# Design review: a minibinder for the yeast phosphatase YCH1

## The starting design and how it sits

The target is the CDC25-like phosphatase YCH1 of Saccharomyces cerevisiae, and the binder is a 90-residue helical miniprotein.

Target sequence: MDSYSITNVKYLDPTELHRWMQEGHTTTLREPFQVVDVRGSDYMGGHIKDGWHYAYSRLKQDPEYLRELKHRLLEKQADGRGALNVIFHCMLSQQRGPSAAMLLLRSLDTAELSRCRLWVLRGGFSRWQSVYGDDESVTAGYLPDLWR

Starting design: NEEERRRRLEEKAKRLKEKFRKEFMKKNPDGDEEDFEEFFREYLKLMKAGDDEAAVKLAKKYGVSLFKIFLEGEDIFDDDGDEILDILLQ

Predicted complex (target, then binder):
């Protein structure tokens, strides 16, 4: 078992997430992971492959939508090995991404906390697309003209 | 209340249009307000139709950076995109 705390939200670099996507699991603990894109109407010009889209504004305003995300994550955790690594991001991961991670964190009871590890993707989709936008194995629906 | 919600959406729509106008005029110094209004209405129609690729290409044709507008308008793009489009297309 990794010795670092899982009760805090941590940052993940795009290169590390790319490695997890290539291997199918996290590097050290070999655990499952799930990207959650919380962009709103700026959810445009591409997204990280296999990511789920849960707009932050709706997560904040609709308790049933937050419960839906939570339930779906815990079901995925139960189907896998170890904790589920949940990676939130928005466009820049400066406000909405971290806020979404905190919303989920506050919704988890003690037993549920041990089942999840929470991350924020550093630099959001903006940084991701600058490195991996043209890589169709990890980026879906890329529209380079939006970015360039 | 509903009146106050509508007022906030109209304010967001106005702020969004101003961001597009500023970017358009900066990148098209020979253009006038009628040129901007024509561009913006066409852009909104494409967005309403869900043709993201055509909308992105149109913006790029006029040098309008959607990326820059998204960065500067984070509080506008949080939600209510369809309602804001309807307000702007009236």
């Amino acid at each position: 078992m990794d010795s670092y705390s899982i009760t805090n939200v941590k940052y993940l670099d795009p290169t590390e997430l790319h490695r997890w996507m290539q291997e199918g699991h996290t590097t050290t603990l070999r655990e499952p992971f799930q990207v959650v894109d919380v962009r709103g109407s700026d959810y445009m010009g591409g997204h990280i492959k296999d990511g789920w889209h849960y707009a932050y504004s709706r997560l904040k305003q609709d308790p049933e939508y937050l419960r839906e995300l939570k339930h779906r994550l815990l079901e995925k955790q139960a189907d896998g090995r170890g904790a589920l690594n949940v990676i939130f991001h928005c466009m820049l991961s400066q406000q909405r991404g971290p806020s979404a991670a905190m919303l989920l964190l506050r919704s988890l009871d003690t037993a549920e906390l041990s089942r999840c590890r929470l991350w924020v993707l550093r630099g959001g989709f903006s940084r991701w697309q600058s490195v991996y936008g043209d890589d169709e194995s990890v980026t879906a629906g890329y529209l380079p003209d939006l970015w360039r | 209340n509903e009146e106050e919600r509508r007022r906030r959406l109209e304010e967001k729509a106005k702020r969004l249009k101003e961001k597009f106008r500023k970017e358009f005029m900066k990148k098209n110094p020979d253009g006038d307000e009628e040129d901007f209004e024509e561009f913006f209405r066409e852009y909104l129609k494409l967005m309403k139709a869900g043709d993201d690729e055509a909308a992105v290409k149109l913006a790029k044709k006029y040098g309008v950076s959607l990326f820059k507008i998204f960065l500067e308008g984070e509080d506008i793009f949080d939600d209510d995109g369809d309602e804001i489009l309807d307000i702007l297309l009236q």

Every structure and effect described here is computed, with no laboratory measurement behind it. Residues belong to the binder unless marked as the target's.

M47 and D52 rest against target M44. Along helix 3, E53 meets target L143, V56 covers target D145 and L146, and K60 forms a salt bridge with target D145. Helix 4 supplies the hydrophobic L66, F67, F70, L71 and F77, and places E74 and D78 beside target R96.

Each step alters the template, meaning the best design so far, which is replaced only when a variant improves on it.

## Helices 3 and 4 across the site

Step 1 is D52Y/V56S/D79S. D52 touches target M44, V56 lies on target D145 and L146, and D79 grazes target S41, S57 and Q61. With these changes, predicted binding comes out far weaker than for the template. The binder cannot be placed reliably. Added bulk at 52 or lost nonpolar surface at 56 could be responsible.

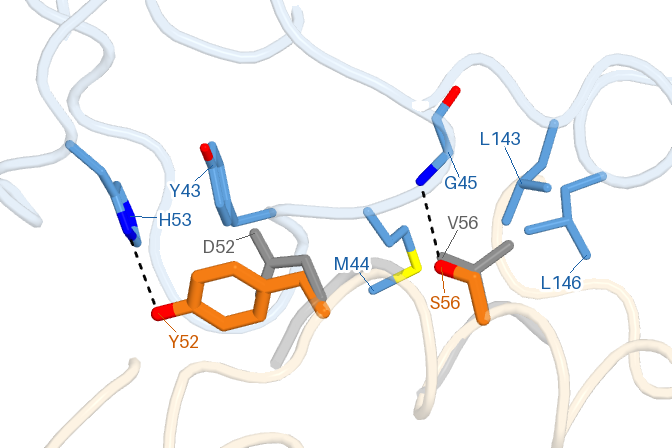
V56S and D52Y near target M44, L143 and L146, with the old binder laid onto the new pose (old side chains gray, new ones orange, target residues blue). Each close-up shows one of several predicted models, with close polar atoms joined by dashes; a bond that most other predictions lack is treated as absent in the text.

Step 2, K60H/L71W/E74K, replaces the salt-bridge partners of target D145 and R96, and a leucine touching target L92. The computed consequence is greatly weakened binding. H60 still touches target D145 and W71 reaches target Q94, but both original bridges disappear. Lost charge pairing probably contributes, even though D78 now bridges to target R96.

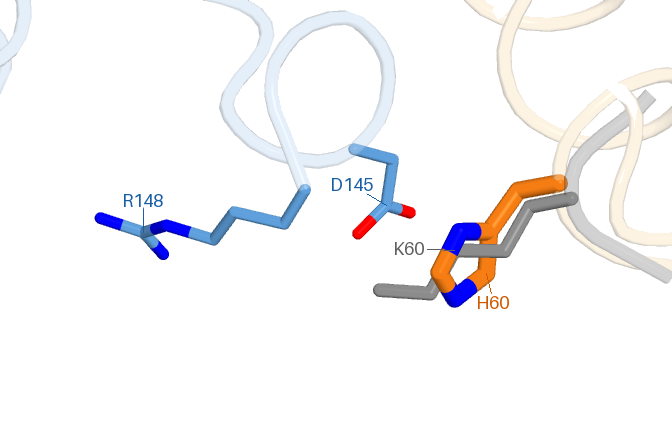
K60H beside target D145 and R148.

## Helix 4 at target R96 and W147

Step 3 is E74N alone, replacing the glutamate paired with target R96. The variant is predicted to preserve affinity and is not carried forward. N74 hydrogen-bonds to target Q95 and R96, so a neutral amide seems able to stand in for the charge.

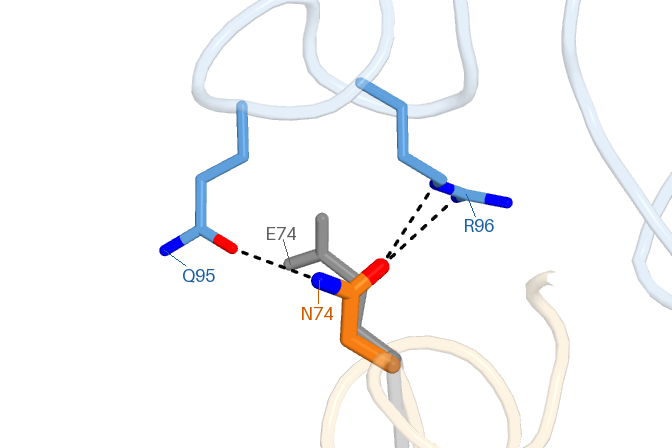
E74N beside target Q95 and R96.

Step 4, F67G, removes a ring lying against target S126 and W147. The variant shows reduced binding in the model. G67 makes a backbone hydrogen bond with target L146, which presumably cannot repay the lost side-chain packing and glycine's cost to a helix.

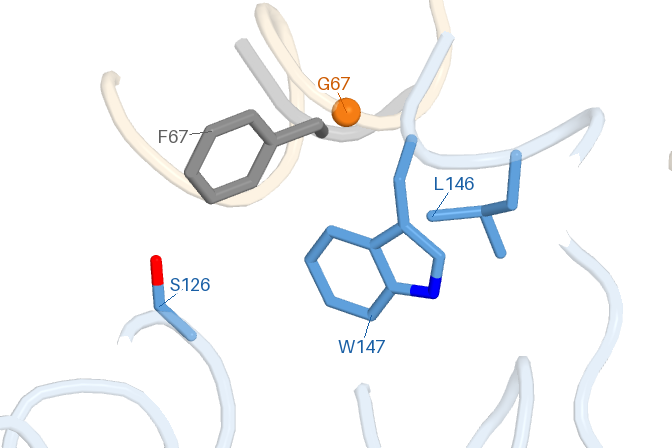
F67G with target S126, L146 and W147.

Step 5, F67Y/E74N/I87F, alters the same ring, the glutamate at target R96, and an isoleucine with no lasting target contact. The combination is predicted to be detrimental to binding. Y67 hydrogen-bonds to target S126 and touches target L146 and W147, N74 bonds to target R96, and F87 stays unengaged. These contacts do not explain the loss.

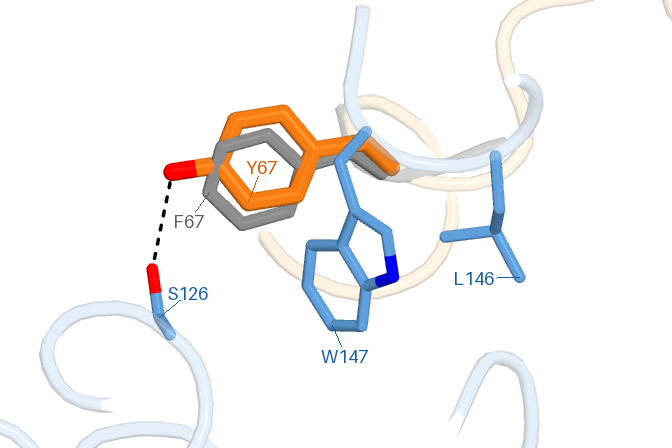
F67Y with target S126, L146 and W147.

Step 6 is D52S/F67K/E74N, at residues contacting target M44, target S126 and W147, and target R96, respectively. Together the changes favor predicted binding, and the variant becomes the template. S52 stays on target M44, K67 lies along target L146 and W147, and N74 touches target L92. Lysine's aliphatic stem may replace some of the ring's packing, and shedding negative charge may suit a site with several aspartates. No single change can take the credit.

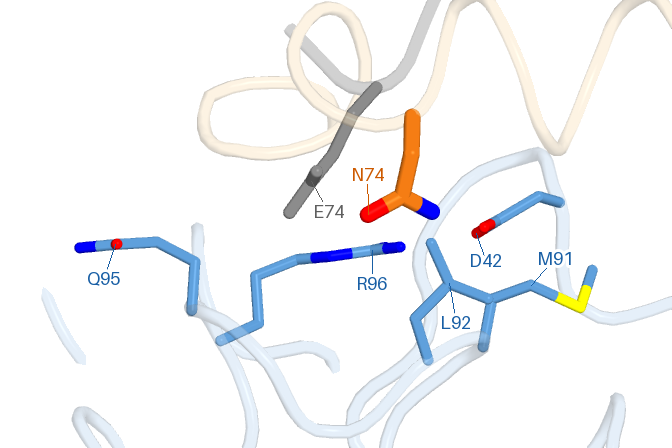
E74N among target D42, M91, L92, Q95 and R96.

## Helix 3 at target L143 to L146, and the supporting helices

Step 7 is E34K/E53V/V56T. E34 has no lasting target contact, E53 touches target L143, and V56 covers target D145 and L146. Modelled binding comes out far weaker than for the template. No dependable placement emerges, so contacts cannot identify the cause, though the two interface changes are the likelier suspects.

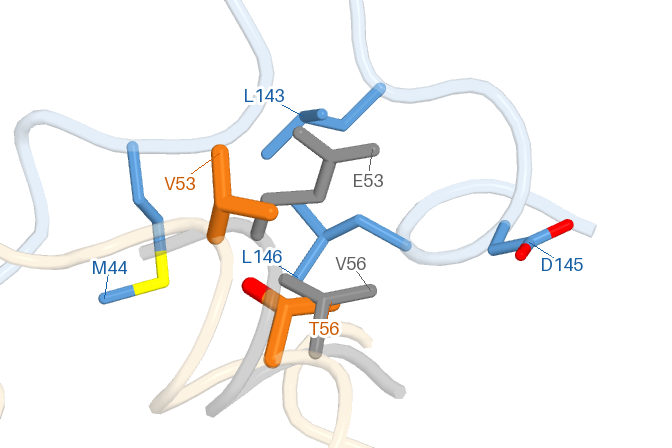
V56T and E53V near target M44, L143, D145 and L146.

Step 8, N1G/E34K/F40L, involves only residues that do not consistently reach the target. The predicted consequence is preserved binding, and the template stays. The replacements also remain off the interface, which probably explains the tolerance.

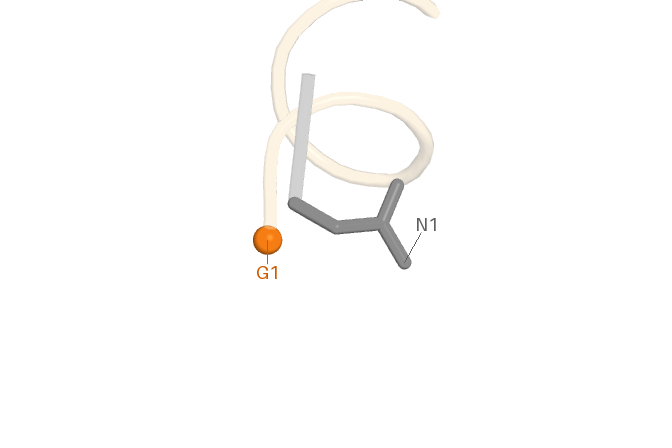
N1G, with no target residue close enough to be drawn.

Step 9 isolates V56T, at the valine on target D145 and L146. The variant is computed to be sharply affinity-lowering, and its position on the target is uncertain. Threonine keeps valine's shape but trades a methyl for a hydroxyl, a polar group that this template may be unable to accommodate.

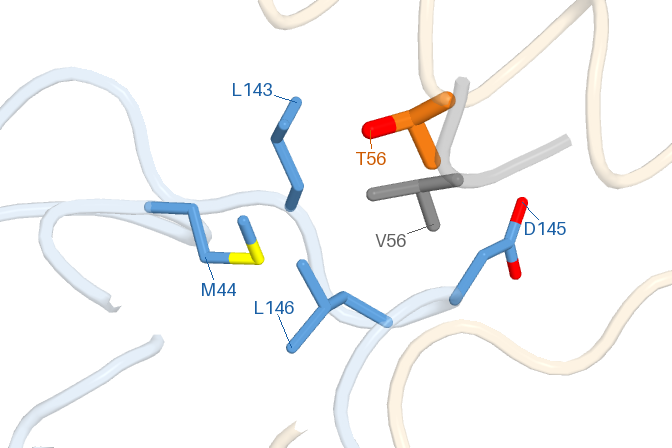
V56T near target M44, L143, D145 and L146.

Step 10, E34K/V56T/K60L, alters the noncontacting E34, that same valine, and the lysine bridging to target D145. The variant shows greatly reduced predicted binding, again without a trustworthy placement. V56T suffices for such a loss on this template, so the cost of K60L cannot be read here.

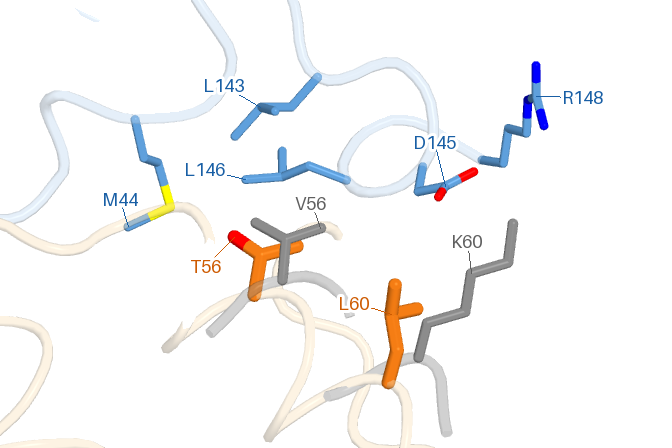
V56T and K60L near target L143, D145, L146 and R148.

Step 11 is L9I/E53V/K60L. L9 lies off the interface, E53 meets target L143, and K60 pairs with target D145. The set is expected to be highly detrimental to binding. V53 and L60 retain those neighbors, but the salt bridge is gone, as is hydrogen bonding from D80 to target S41. Leaving target D145 without a countercharge is a plausible cause, although E53V may contribute.

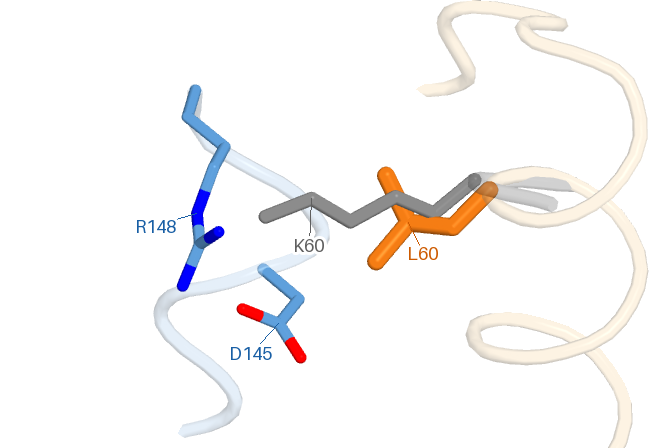
K60L beside target D145 and R148.

Step 12, Y43M, replaces a helix 2 tyrosine that only brushes target M44. The change favors binding in the model and enters the template. M43 makes no lasting target contact, yet V56 gains target L143, D78 gains target Q95, and L85 gains target S41. The benefit appears indirect: a slimmer, flexible side chain may let the helices settle better.

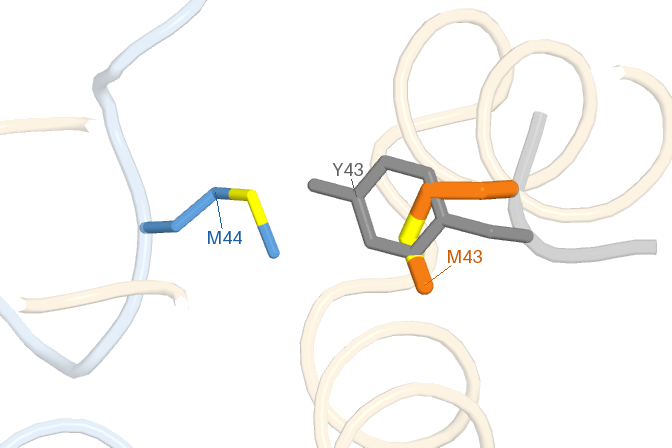
Binder Y43M beside target M44.

Step 13 is V56T/K60L/D79E. V56 now touches target L143, D145 and L146, K60 bridges to target D145, and D79 skims target S57. Predicted binding comes out far weaker than for the template. The binder shifts, with T56 hydrogen-bonding to the backbone of target G45, L60 moving onto target L146, and the E79 backbone bonding to target Q95. These gains apparently cannot offset losing the bridge and M47's contact with target M44.

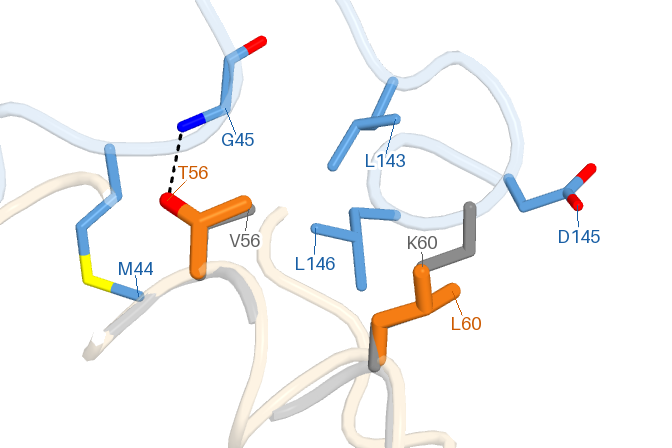
V56T and K60L near target G45, L143, D145 and L146, with the old binder laid onto the new pose.

Step 14, K12N/E34K/V56T, alters two residues off the interface and the valine on target L143, D145 and L146. The computed consequence is strengthened binding, and all three changes enter the template. T56 holds target D145 and L146, S52 gains a hydrogen bond to the backbone of target G45, and F70 regains target L146. Threonine's effect evidently depends on context. This is the first variant to combine it with both M43 and K60, and N12 is also new, but the contacts do not settle what reverses the earlier losses.

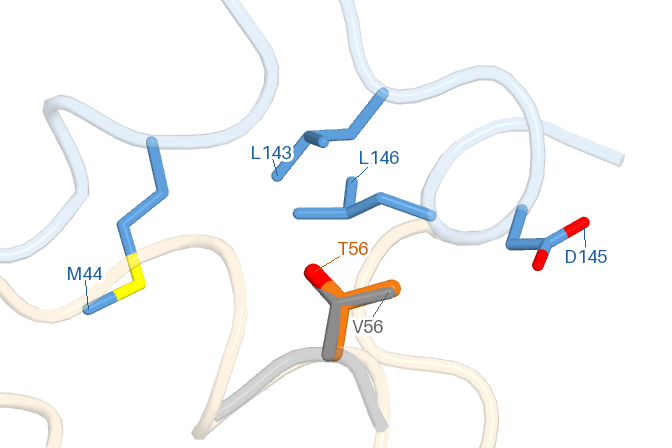
V56T with target M44, L143, D145 and L146.

Step 15, D30G/E53V/K60L, changes a noncontacting loop residue and the partners of target L143 and D145. The variant is predicted to be affinity-lowering. V53 and L60 still touch those residues, but the bridge to target D145 and the S52 hydrogen bond vanish. As in step 11, nonpolar contact seems a poor substitute for these charged side chains.

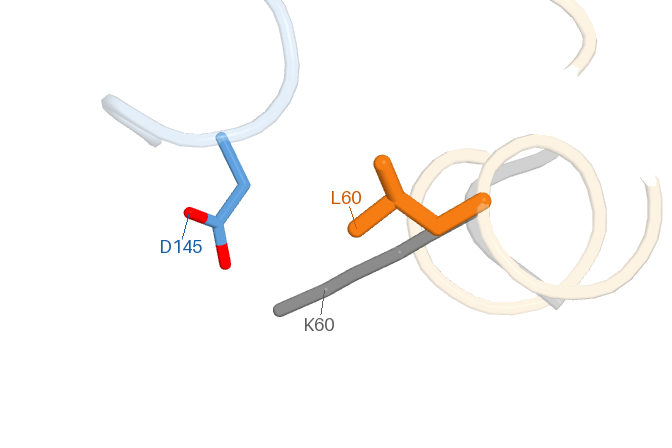
K60L beside target D145.

## The target loop around M44

Step 16 is S52W/F77N/D82S. S52 contacts target M44 and G45, F77 rests on target D42, and D82 touches target G40 while hydrogen-bonding to target S41 and S57. The variant shows greatly reduced binding in the model. The binder moves: W52 still touches target M44 and N77 bonds to target D42 and R96, but S82 disengages, M47 and A55 leave target M44, and K60 leaves target D145. Crowding at 52 and lost anchoring at 77 and 82 are all plausible causes.

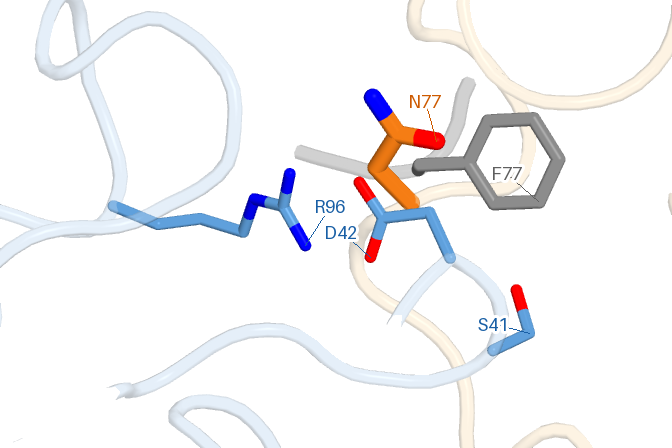
F77N with target S41, D42 and R96.

Step 17 is G50M/S52Y/L66R. G50 lightly contacts target M44, S52 sits against target M44 and G45, and L66 leans on target L146. The set is predicted to be highly detrimental to binding, and no reliable complex forms in the model. Larger residues may crowd the target loop, while arginine may bring charge into a nonpolar contact.

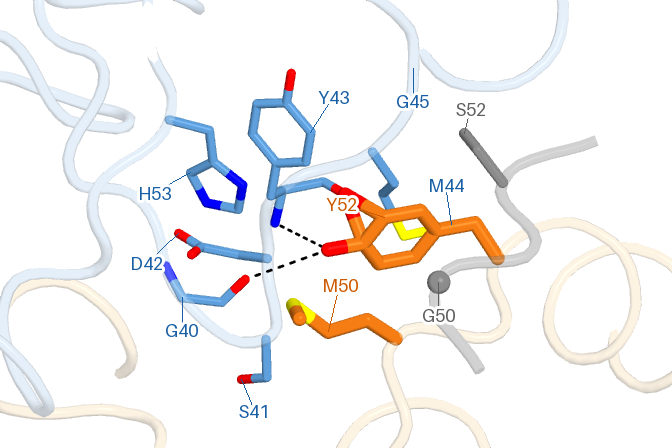
S52Y and G50M beside target G40 to G45 and H53.

## The whole interface

The best design comes from step 14 and carries K12N/E34K/Y43M/D52S/V56T/F67K/E74N. It is predicted to bind far better than the starting design, with a confidently modelled interface.

Final design: NEEERRRRLEENAKRLKEKFRKEFMKKNPDGDEKDFEEFFREMLKLMKAGDSEAATKLAKKYGVSLKKIFLEGNDIFDDDGDEILDILLQ

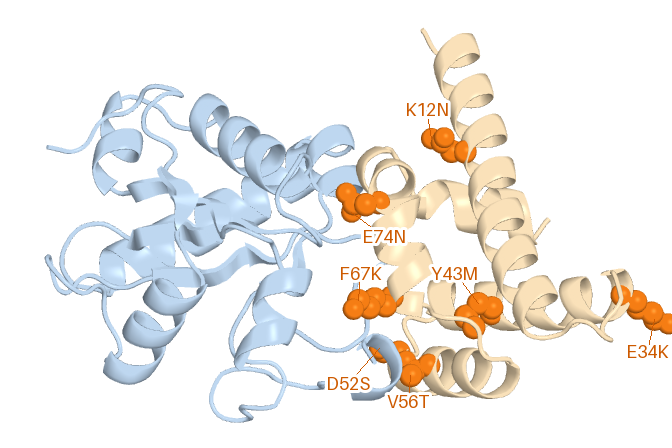
The final complex, with the target pale blue, the binder pale orange, and side chains that differ from the start as orange spheres.

The predictions favor a nonpolar center: M47, A55 and F70 around target M44, L66 and F70 on target L146, and F70 and L71 on target M91. F77 and L85 extend it over target D42 and S41. Polar partners surround it, with K60 at target D145, N74 and D78 at target R96, and D82 at target S41 and S57. Many of these roles are inferred from contacts rather than isolated changes.

They also favor a small polar residue at 52, methionine over tyrosine at 43, and a side chain at 67 that lies along target W147, as phenylalanine and lysine do, although the tyrosine variant fares worse despite that contact. Position 74 accepts glutamate or asparagine. Valine is the safer choice at 56, where threonine works only in the final background. Glycine at 67 is best avoided, as are aromatics at 52 and replacement of K60, though these last two are only ever seen alongside other changes.